The target is the F subunit of a vacuolar H+-transporting two-sector ATPase from Actinomycetes.

Target sequence: MGRVAVIGERDLVTGWSLAGALVCPAEDPEQVRRAWRDLGPEVTVVILTAAADRSLGSGRVGRPLTVVIPE

Starting nanobody, numbered sequentially along the chain: EVQLLESGGGEVQPGGSLRLSCAASGFTFSSAFMSWYRQAPGKQREWVSIILTGGRALYAESVKGRFTISRDNAKNTLYLQMSSLRAEDTAVYYCARSRSGRVGFNPEHIAYWGQGTLVTVKP

The two are predicted to dock like this:
Amino acid sequence: MGRVAVIGERDLVTGWSLAGALVCPAEDPEQVRRAWRDLGPEVTVVILTAAADRSLGSGRVGRPLTVVIPE
Amino acid sequence: EVQLLESGGGEVQPGGSLRLSCAASGFTFSSAFMSWYRQAPGKQREWVSIILTGGRALYAESVKGRFTISRDNAKNTLYLQMSSLRAEDTAVYYCARSRSGRVGFNPEHIAYWGQGTLVTVKP
């Protein structure tokens, strides 16, 4: 069982720490890409805000799995 | 119109088990993150568990290992299987759907609540 991380705007993601997720605030595309690159191998699921998902694009295949927060 | 209807509460002895259900309607259930919250007497409503659209579940530390959240998208139903119940689990349990674009663990960020179902763990 791996860890869950969440990437996205601070105001939208901060509360996920209560669920034990690794919170990675990112306010613009470059911050999102950096957070993505810096994920450790223990992270198996990444939760993305809609904006973070758009910043990463559609080329993500395999690990980690991504789940987008519904708009 | 969004409706959430909890059931399955009752009285149980310590160490016992209960399964809560929440019938959902008025929205695309399979596309939503769904949560359980609870409110003990005299306390603030607190987050218990969330299940993501892909089925991954997360839990408050106080219930981890004892509670299991699940969903049946064909029946538009959210579940909470509770086991190893303790007196501190006594509360009204609420089914909740987050606001569009937000998944908050602050009750103010919840767009829709059920009516609640009471769980009493007797001494």

The structures described here, and the binding outcomes judged from their interfaces, are computed rather than measured.

The first variant places F33H, R99S, R102T and F105L on the binder; predicted affinity falls far below that of the starting design. Originally, F33 in CDR1 rests against target W16, V67, I69 and P70. In CDR3, F105 covers target G15, W16 and A19, R102 lies against target L12, and R99 has no consistent partner. The variant cannot be placed reliably on the target. Losing two phenyl rings from a hydrophobic surface is a plausible cause, but the four mutations cannot be separated. The start remains the working design.

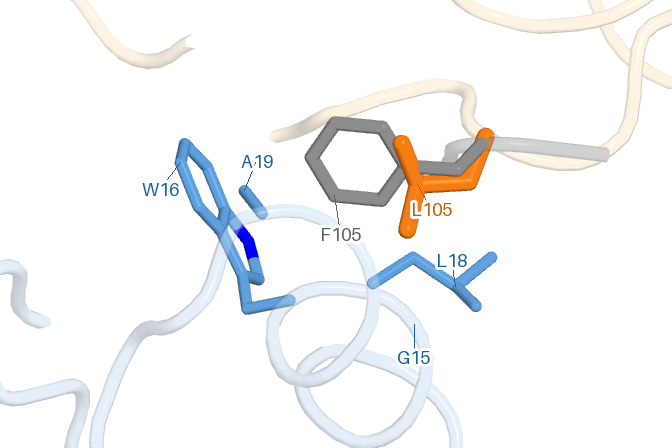
F105L laid onto the earlier pose, with the old side chain in gray, the new one in orange, and target G15, W16, L18 and A19 in blue. Throughout, dashed lines are the polar contacts of just the one model drawn; some don't hold up in repeat predictions, and the text doesn't count them.

Scoring R56M, G101W, V103L and F105V together suggests much poorer binding. In the working design, binder R56 hydrogen-bonds to the backbone of target G2 and touches V4, binder G101 makes a backbone-to-backbone hydrogen bond with target P70, and binder V103 meets target W16 and I69. The variant has no dependable bound arrangement. Tryptophan may crowd the loop where glycine sat, while valine may leave bare the surface that binder F105 covered.

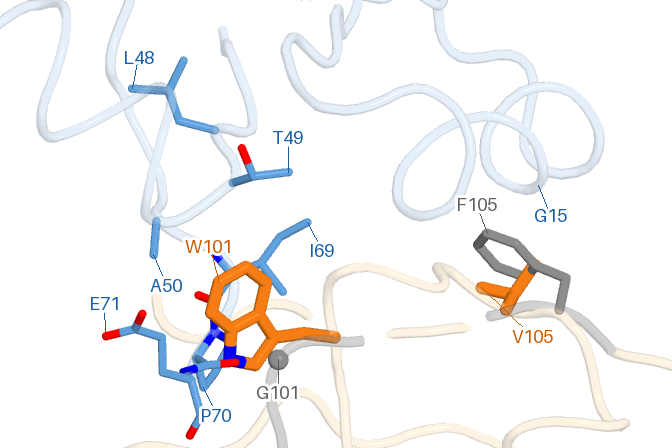
G101W and F105V laid onto the earlier pose, near target G15, L48, I69 and P70.

Our model suggests that combining F33H, R56I, R102F and F105L greatly hinders recognition of the target. Both interface phenylalanines are again replaced, and two binder arginines become nonpolar, removing the side chain that bonds to target G2. With the placement uncertain, no new contacts can be assigned. Added hydrophobicity at binder positions 56 and 102 evidently does not rescue this combination.

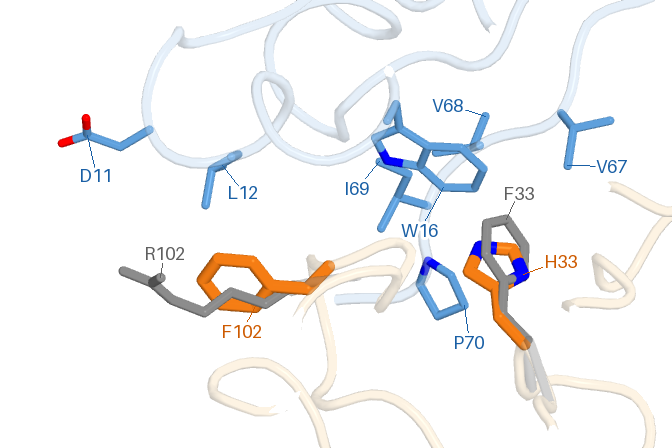
F33H and R102F laid onto the earlier pose, with target D11, L12, W16, V67 and P70.

With S100P on the binder, predicted affinity increases relative to the working design. This CDR3 serine hydrogen-bonds to the backbone of target E71, whereas proline only grazes target P70 and E71. Direct contact therefore does not explain the gain. Proline restricts backbone rotation and may hold the loop in a suitable shape. S100P is carried forward.

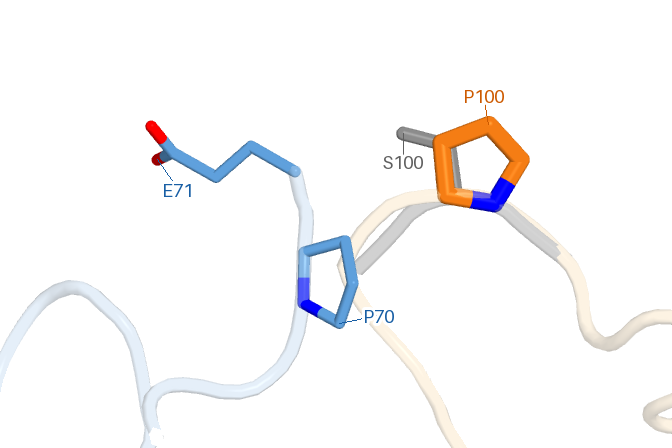
S100P beside target P70 and E71.

Scoring V103T suggests essentially unchanged binding. Binder V103 now leans on target W16, and threonine, similar in shape but carrying a hydroxyl, keeps no persistent contact. A hydrogen bond from binder R102 to the backbone of target D11 also disappears. Neither interaction seems to contribute much here. The working design retains valine.

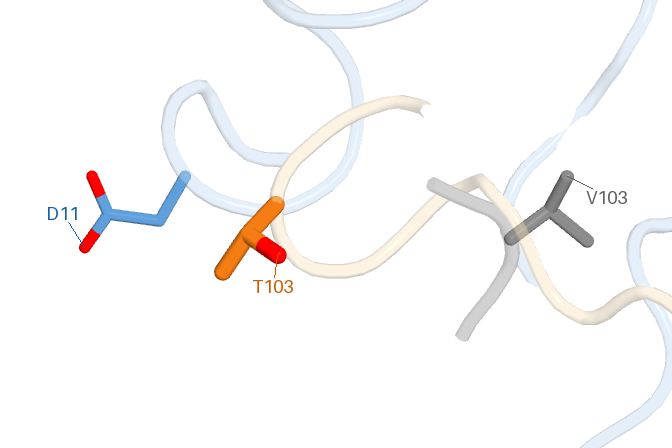
V103T and target D11, with the old binder laid onto the new pose.

Our model suggests that P100S, R102L, V103L and N106L together severely impair recognition. This reverses the proline mutation and puts three leucines into CDR3. Beforehand, binder R102 forms a salt bridge and a backbone hydrogen bond with target D11 and touches L12, while binder N106 has no regular contact. Leucine cannot supply those polar interactions, but the variant's binding position is unresolved and no single mutation can be blamed.

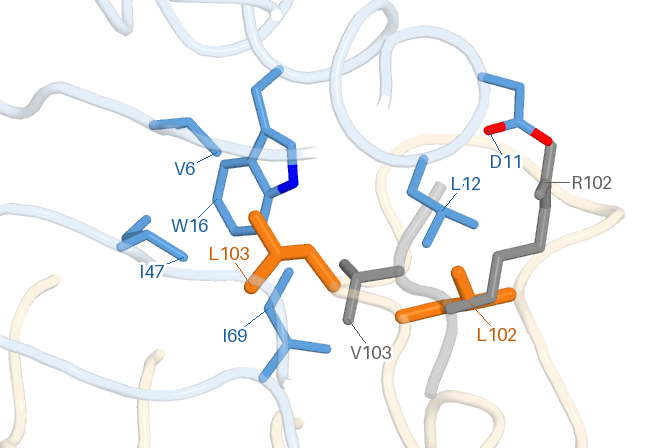
V103L and R102L laid onto the earlier pose, near target D11, L12, W16 and I69.

The variant carrying F33V, G101Y, R102Y and F105H has sharply decreased predicted affinity. It shrinks one ring-bearing residue beside target W16 and makes the other more polar, while installing tyrosines where the binder meets target P70 and D11. No convincing complex emerges. Aromatic side chains added elsewhere in CDR3 apparently do not make up for what is removed, and may themselves be hard to fit.

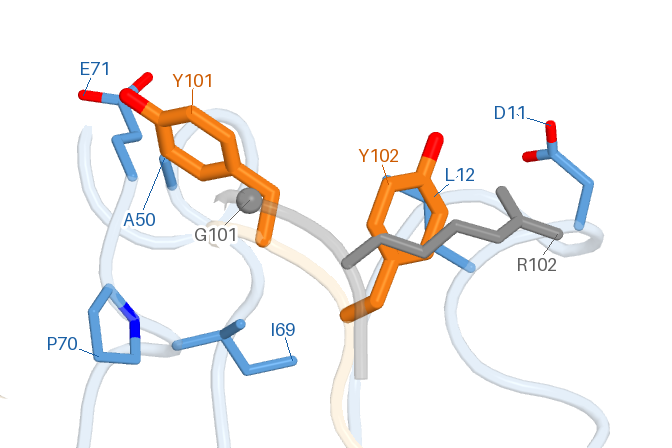
G101Y and R102Y laid onto the earlier pose, with target D11, L12, I69 and P70.

Scoring I50V suggests far poorer binding. Binder I50, in CDR2, sits against target W16. Valine keeps the branched, nonpolar character and is only one carbon smaller, yet the binder no longer settles into a reliable position. The fit against this tryptophan seems to depend on the full reach of isoleucine, which stays.

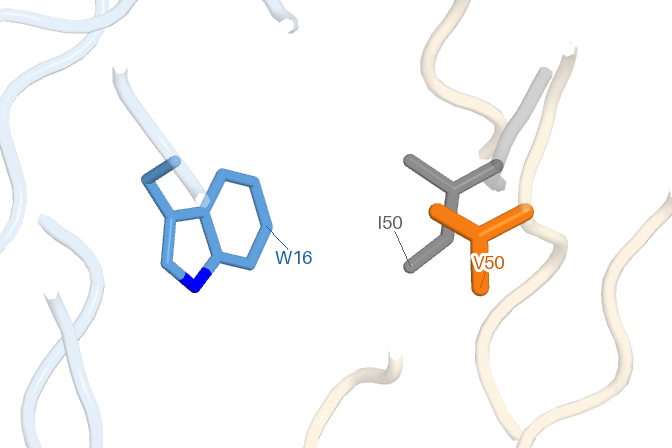
I50V next to target W16.

Our model suggests that G54N strongly enhances recognition. Glycine at this CDR2 position makes no lasting contact, while asparagine reaches target V67, a strand residue. The new interaction is packing, with no hydrogen bond to the target evident. A modest side chain may fill space at the edge of the interface while leaving its amide accessible to water. G54N joins S100P in the working design.

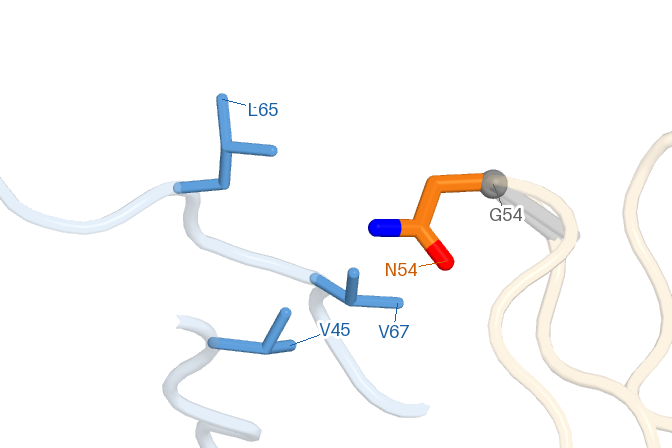
G54N with target V45, L65 and V67.

With F105Y on the binder, predicted affinity drops far below that of the new working design. Tyrosine keeps the contacts with target G15, W16 and A19 and adds L18, so lost contact is not the explanation. Its hydroxyl may be costly to bury against this nonpolar helix face, or may push the ring out of its preferred seat.

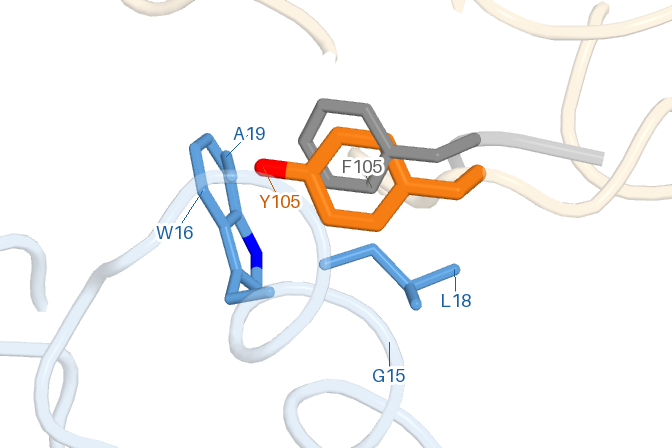
F105Y against target G15, W16, L18 and A19.

Scoring L58F suggests much weaker binding. Leucine in this CDR2 position touches target V4, W16 and A19, and phenylalanine additionally reaches I47. However, nearby binder R56 loses its packing against target M1 and V4 and its hydrogen bond to G2, suggesting that the larger ring displaces this side of the interface. A salt bridge gained between binder R102 and target D11 does not compensate.

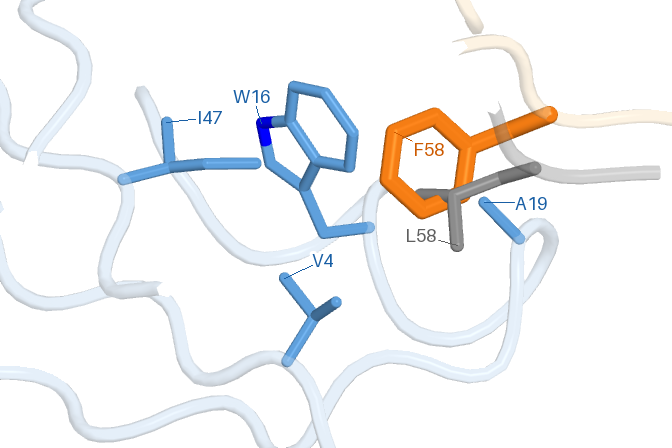
L58F among target V4, W16, A19 and I47.

Our model suggests that F33H alone greatly hinders recognition. Binder F33 spans target W16 on the helix and the hydrophobic stretch of V67, I69 and P70. Histidine is smaller and more polar, probably a poor match for that surface, and no trustworthy placement results. This mutation could have contributed to the losses in both earlier combinations that contain it.

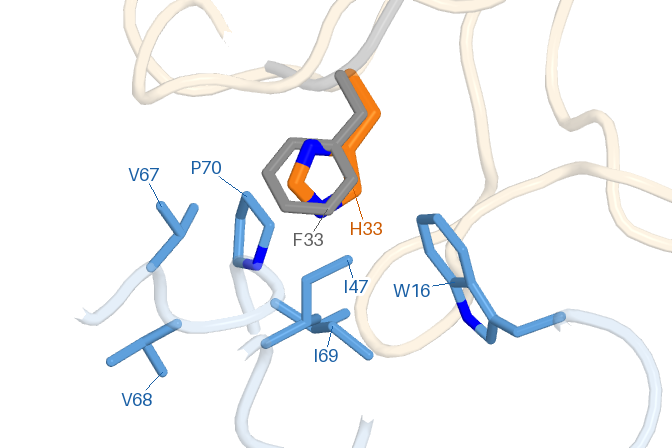
F33H laid onto the earlier pose, with target W16, V67, I69 and P70.

For the binder variant I50F, predicted affinity is greatly decreased. A broad, rigid ring replaces the isoleucine against target W16, and the bound arrangement becomes uncertain. Read alongside I50V, this points to a closely fitted space: both a smaller and a larger hydrophobic residue fare badly, so shape appears to matter as well as hydrophobicity.

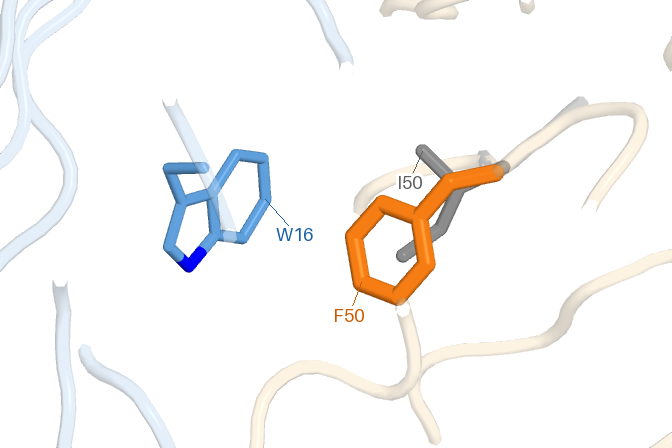
I50F next to target W16.

Scoring A32Y suggests far poorer binding to the target. Binder A32 has no sustained target contact, and the tyrosine variant cannot be positioned with confidence, so contacts offer no direct explanation. A large aromatic group might disturb CDR1 and the presentation of the adjacent F33.

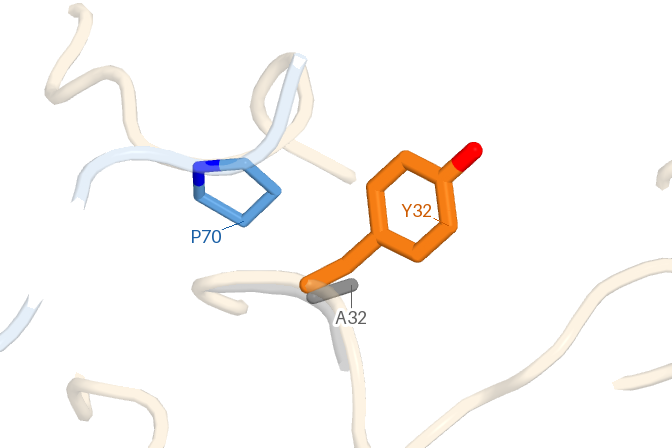
A32Y laid onto the earlier pose, near target P70.

Our model suggests that V103L severely weakens recognition. Leucine preserves valine's contact with target W16 and adds I69, which on its face gives no reason for a loss. Since threonine gives up contact here at no apparent cost, one reading is that leucine intrudes into the interface and upsets the fit of neighboring binder residues.

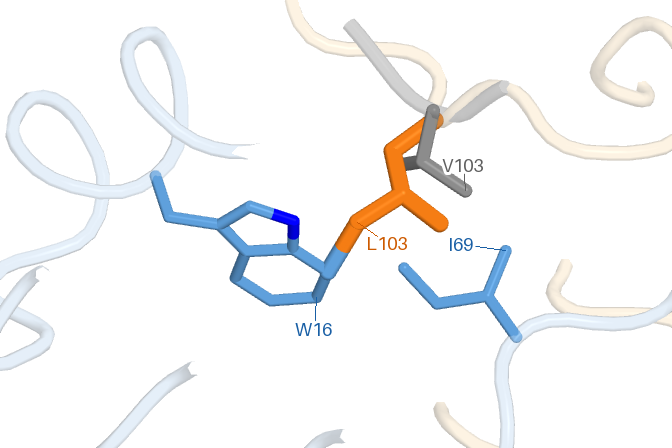
V103L with target W16 and I69.

With N54F on the binder, modelled affinity decreases steeply. Phenylalanine maintains the contact with target V67 and extends to V45. A ring against two valines looks chemically reasonable, and the contacts alone do not account for the result. Asparagine outranks both glycine and phenylalanine, suggesting that this position prefers intermediate size, some polarity, or the backbone turn that asparagine readily adopts.

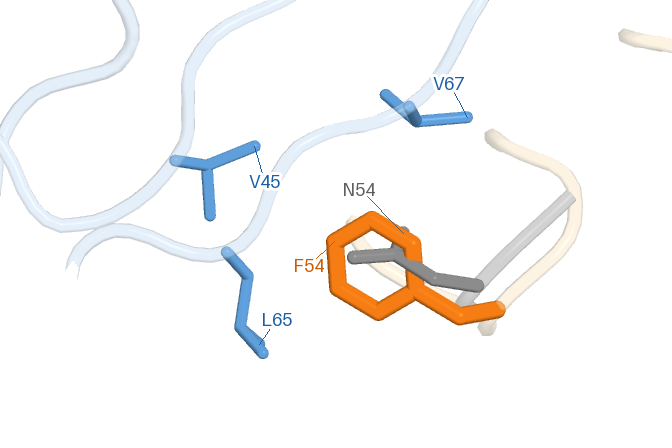
N54F beside target V45, L65 and V67.

Scoring L52F, N54V, V103I and F105L together suggests much poorer binding. In the working design, binder L52 lies against target W16 and I47, binder N54 meets target V67, and binder V103 and F105 both touch target W16. All the replacements are hydrophobic, but the variant finds no well-defined seat. Reshaping three side chains around the same tryptophan may spoil the fit, although none is tested alone here.

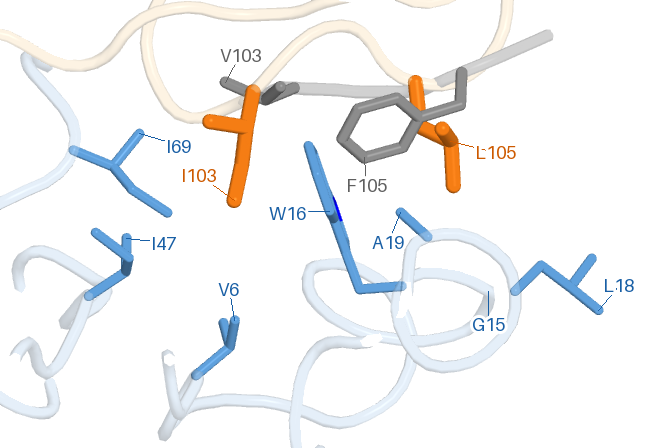
F105L and V103I near target G15, W16, A19 and I69.

Our model suggests that A32L, R56T, R99I and V103M together enhance recognition. Binder R56 gives up packing on target M1 and V4 and hydrogen bonds to G2 and T44, and the shorter threonine rests on target V45. Binder I99 just brushes target I69 and P70, where arginine had no stable contact. Binder L32, like alanine, has no regular partner, and M103 loses valine's contact with target W16.

Elsewhere, binder W47 gains contact with target L18, binder L52 with target V67, and binder P100 with target W16, while the backbone hydrogen bond between binder G101 and target P70 is lost. The interface appears to trade peripheral hydrogen bonds for broader nonpolar packing. No one mutation can take the credit, and all four are carried forward.

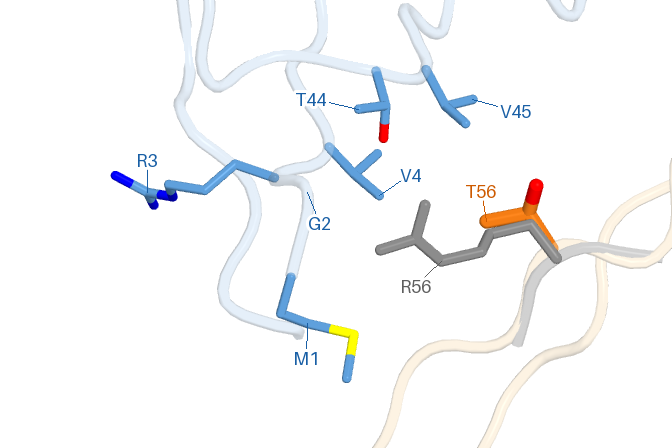
R56T with target M1, G2, V4, T44 and V45.

The best design overall carries A32L, G54N, R56T, R99I, S100P and V103M. It is predicted to bind far better than the start, with a confidently modelled interface.

Final sequence: EVQLLESGGGEVQPGGSLRLSCAASGFTFSSLFMSWYRQAPGKQREWVSIILTNGTALYAESVKGRFTISRDNAKNTLYLQMSSLRAEDTAVYYCARSIPGRMGFNPEHIAYWGQGTLVTVKP

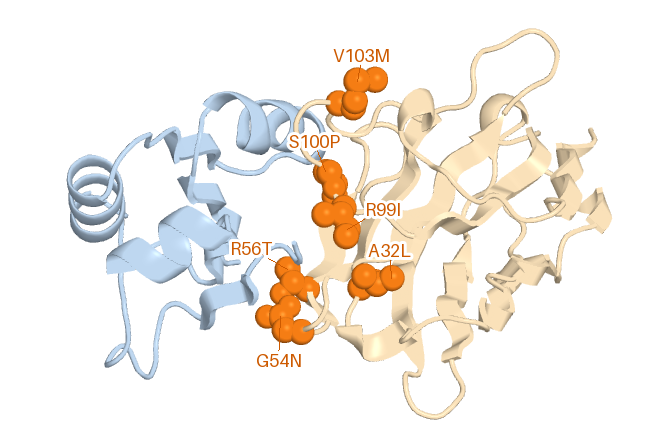
The whole final complex, with the target in pale blue, the binder in pale orange, and side chains that differ from the start as orange spheres.

The predictions favor a binder that surrounds target W16 with closely fitted nonpolar side chains. Phenylalanine is preferred at binder position 33, bridging to target V67, I69 and P70, and at binder position 105, covering the target helix from G15 to A19. In CDR2, isoleucine at 50 and leucine at 58 outrank their tested replacements. Binder L52 and framework W47 complete this surface, though neither is varied alone.

Around that core, the predictions favor proline at binder position 100 and asparagine at 54, each supported by a single mutation. Binder L32, T56, I99 and M103 are supported only as a group, and position 103 need not touch the target at all.

The binder changes to avoid, by these predictions, are more polar rings at 33 or 105, a smaller or larger residue at 50, aromatic bulk at 32, 54 or 58, and leucine at 103. Several of these touch more of the target while ranking far lower, so the modelled target seems to reward the fit around W16 more than additional contact.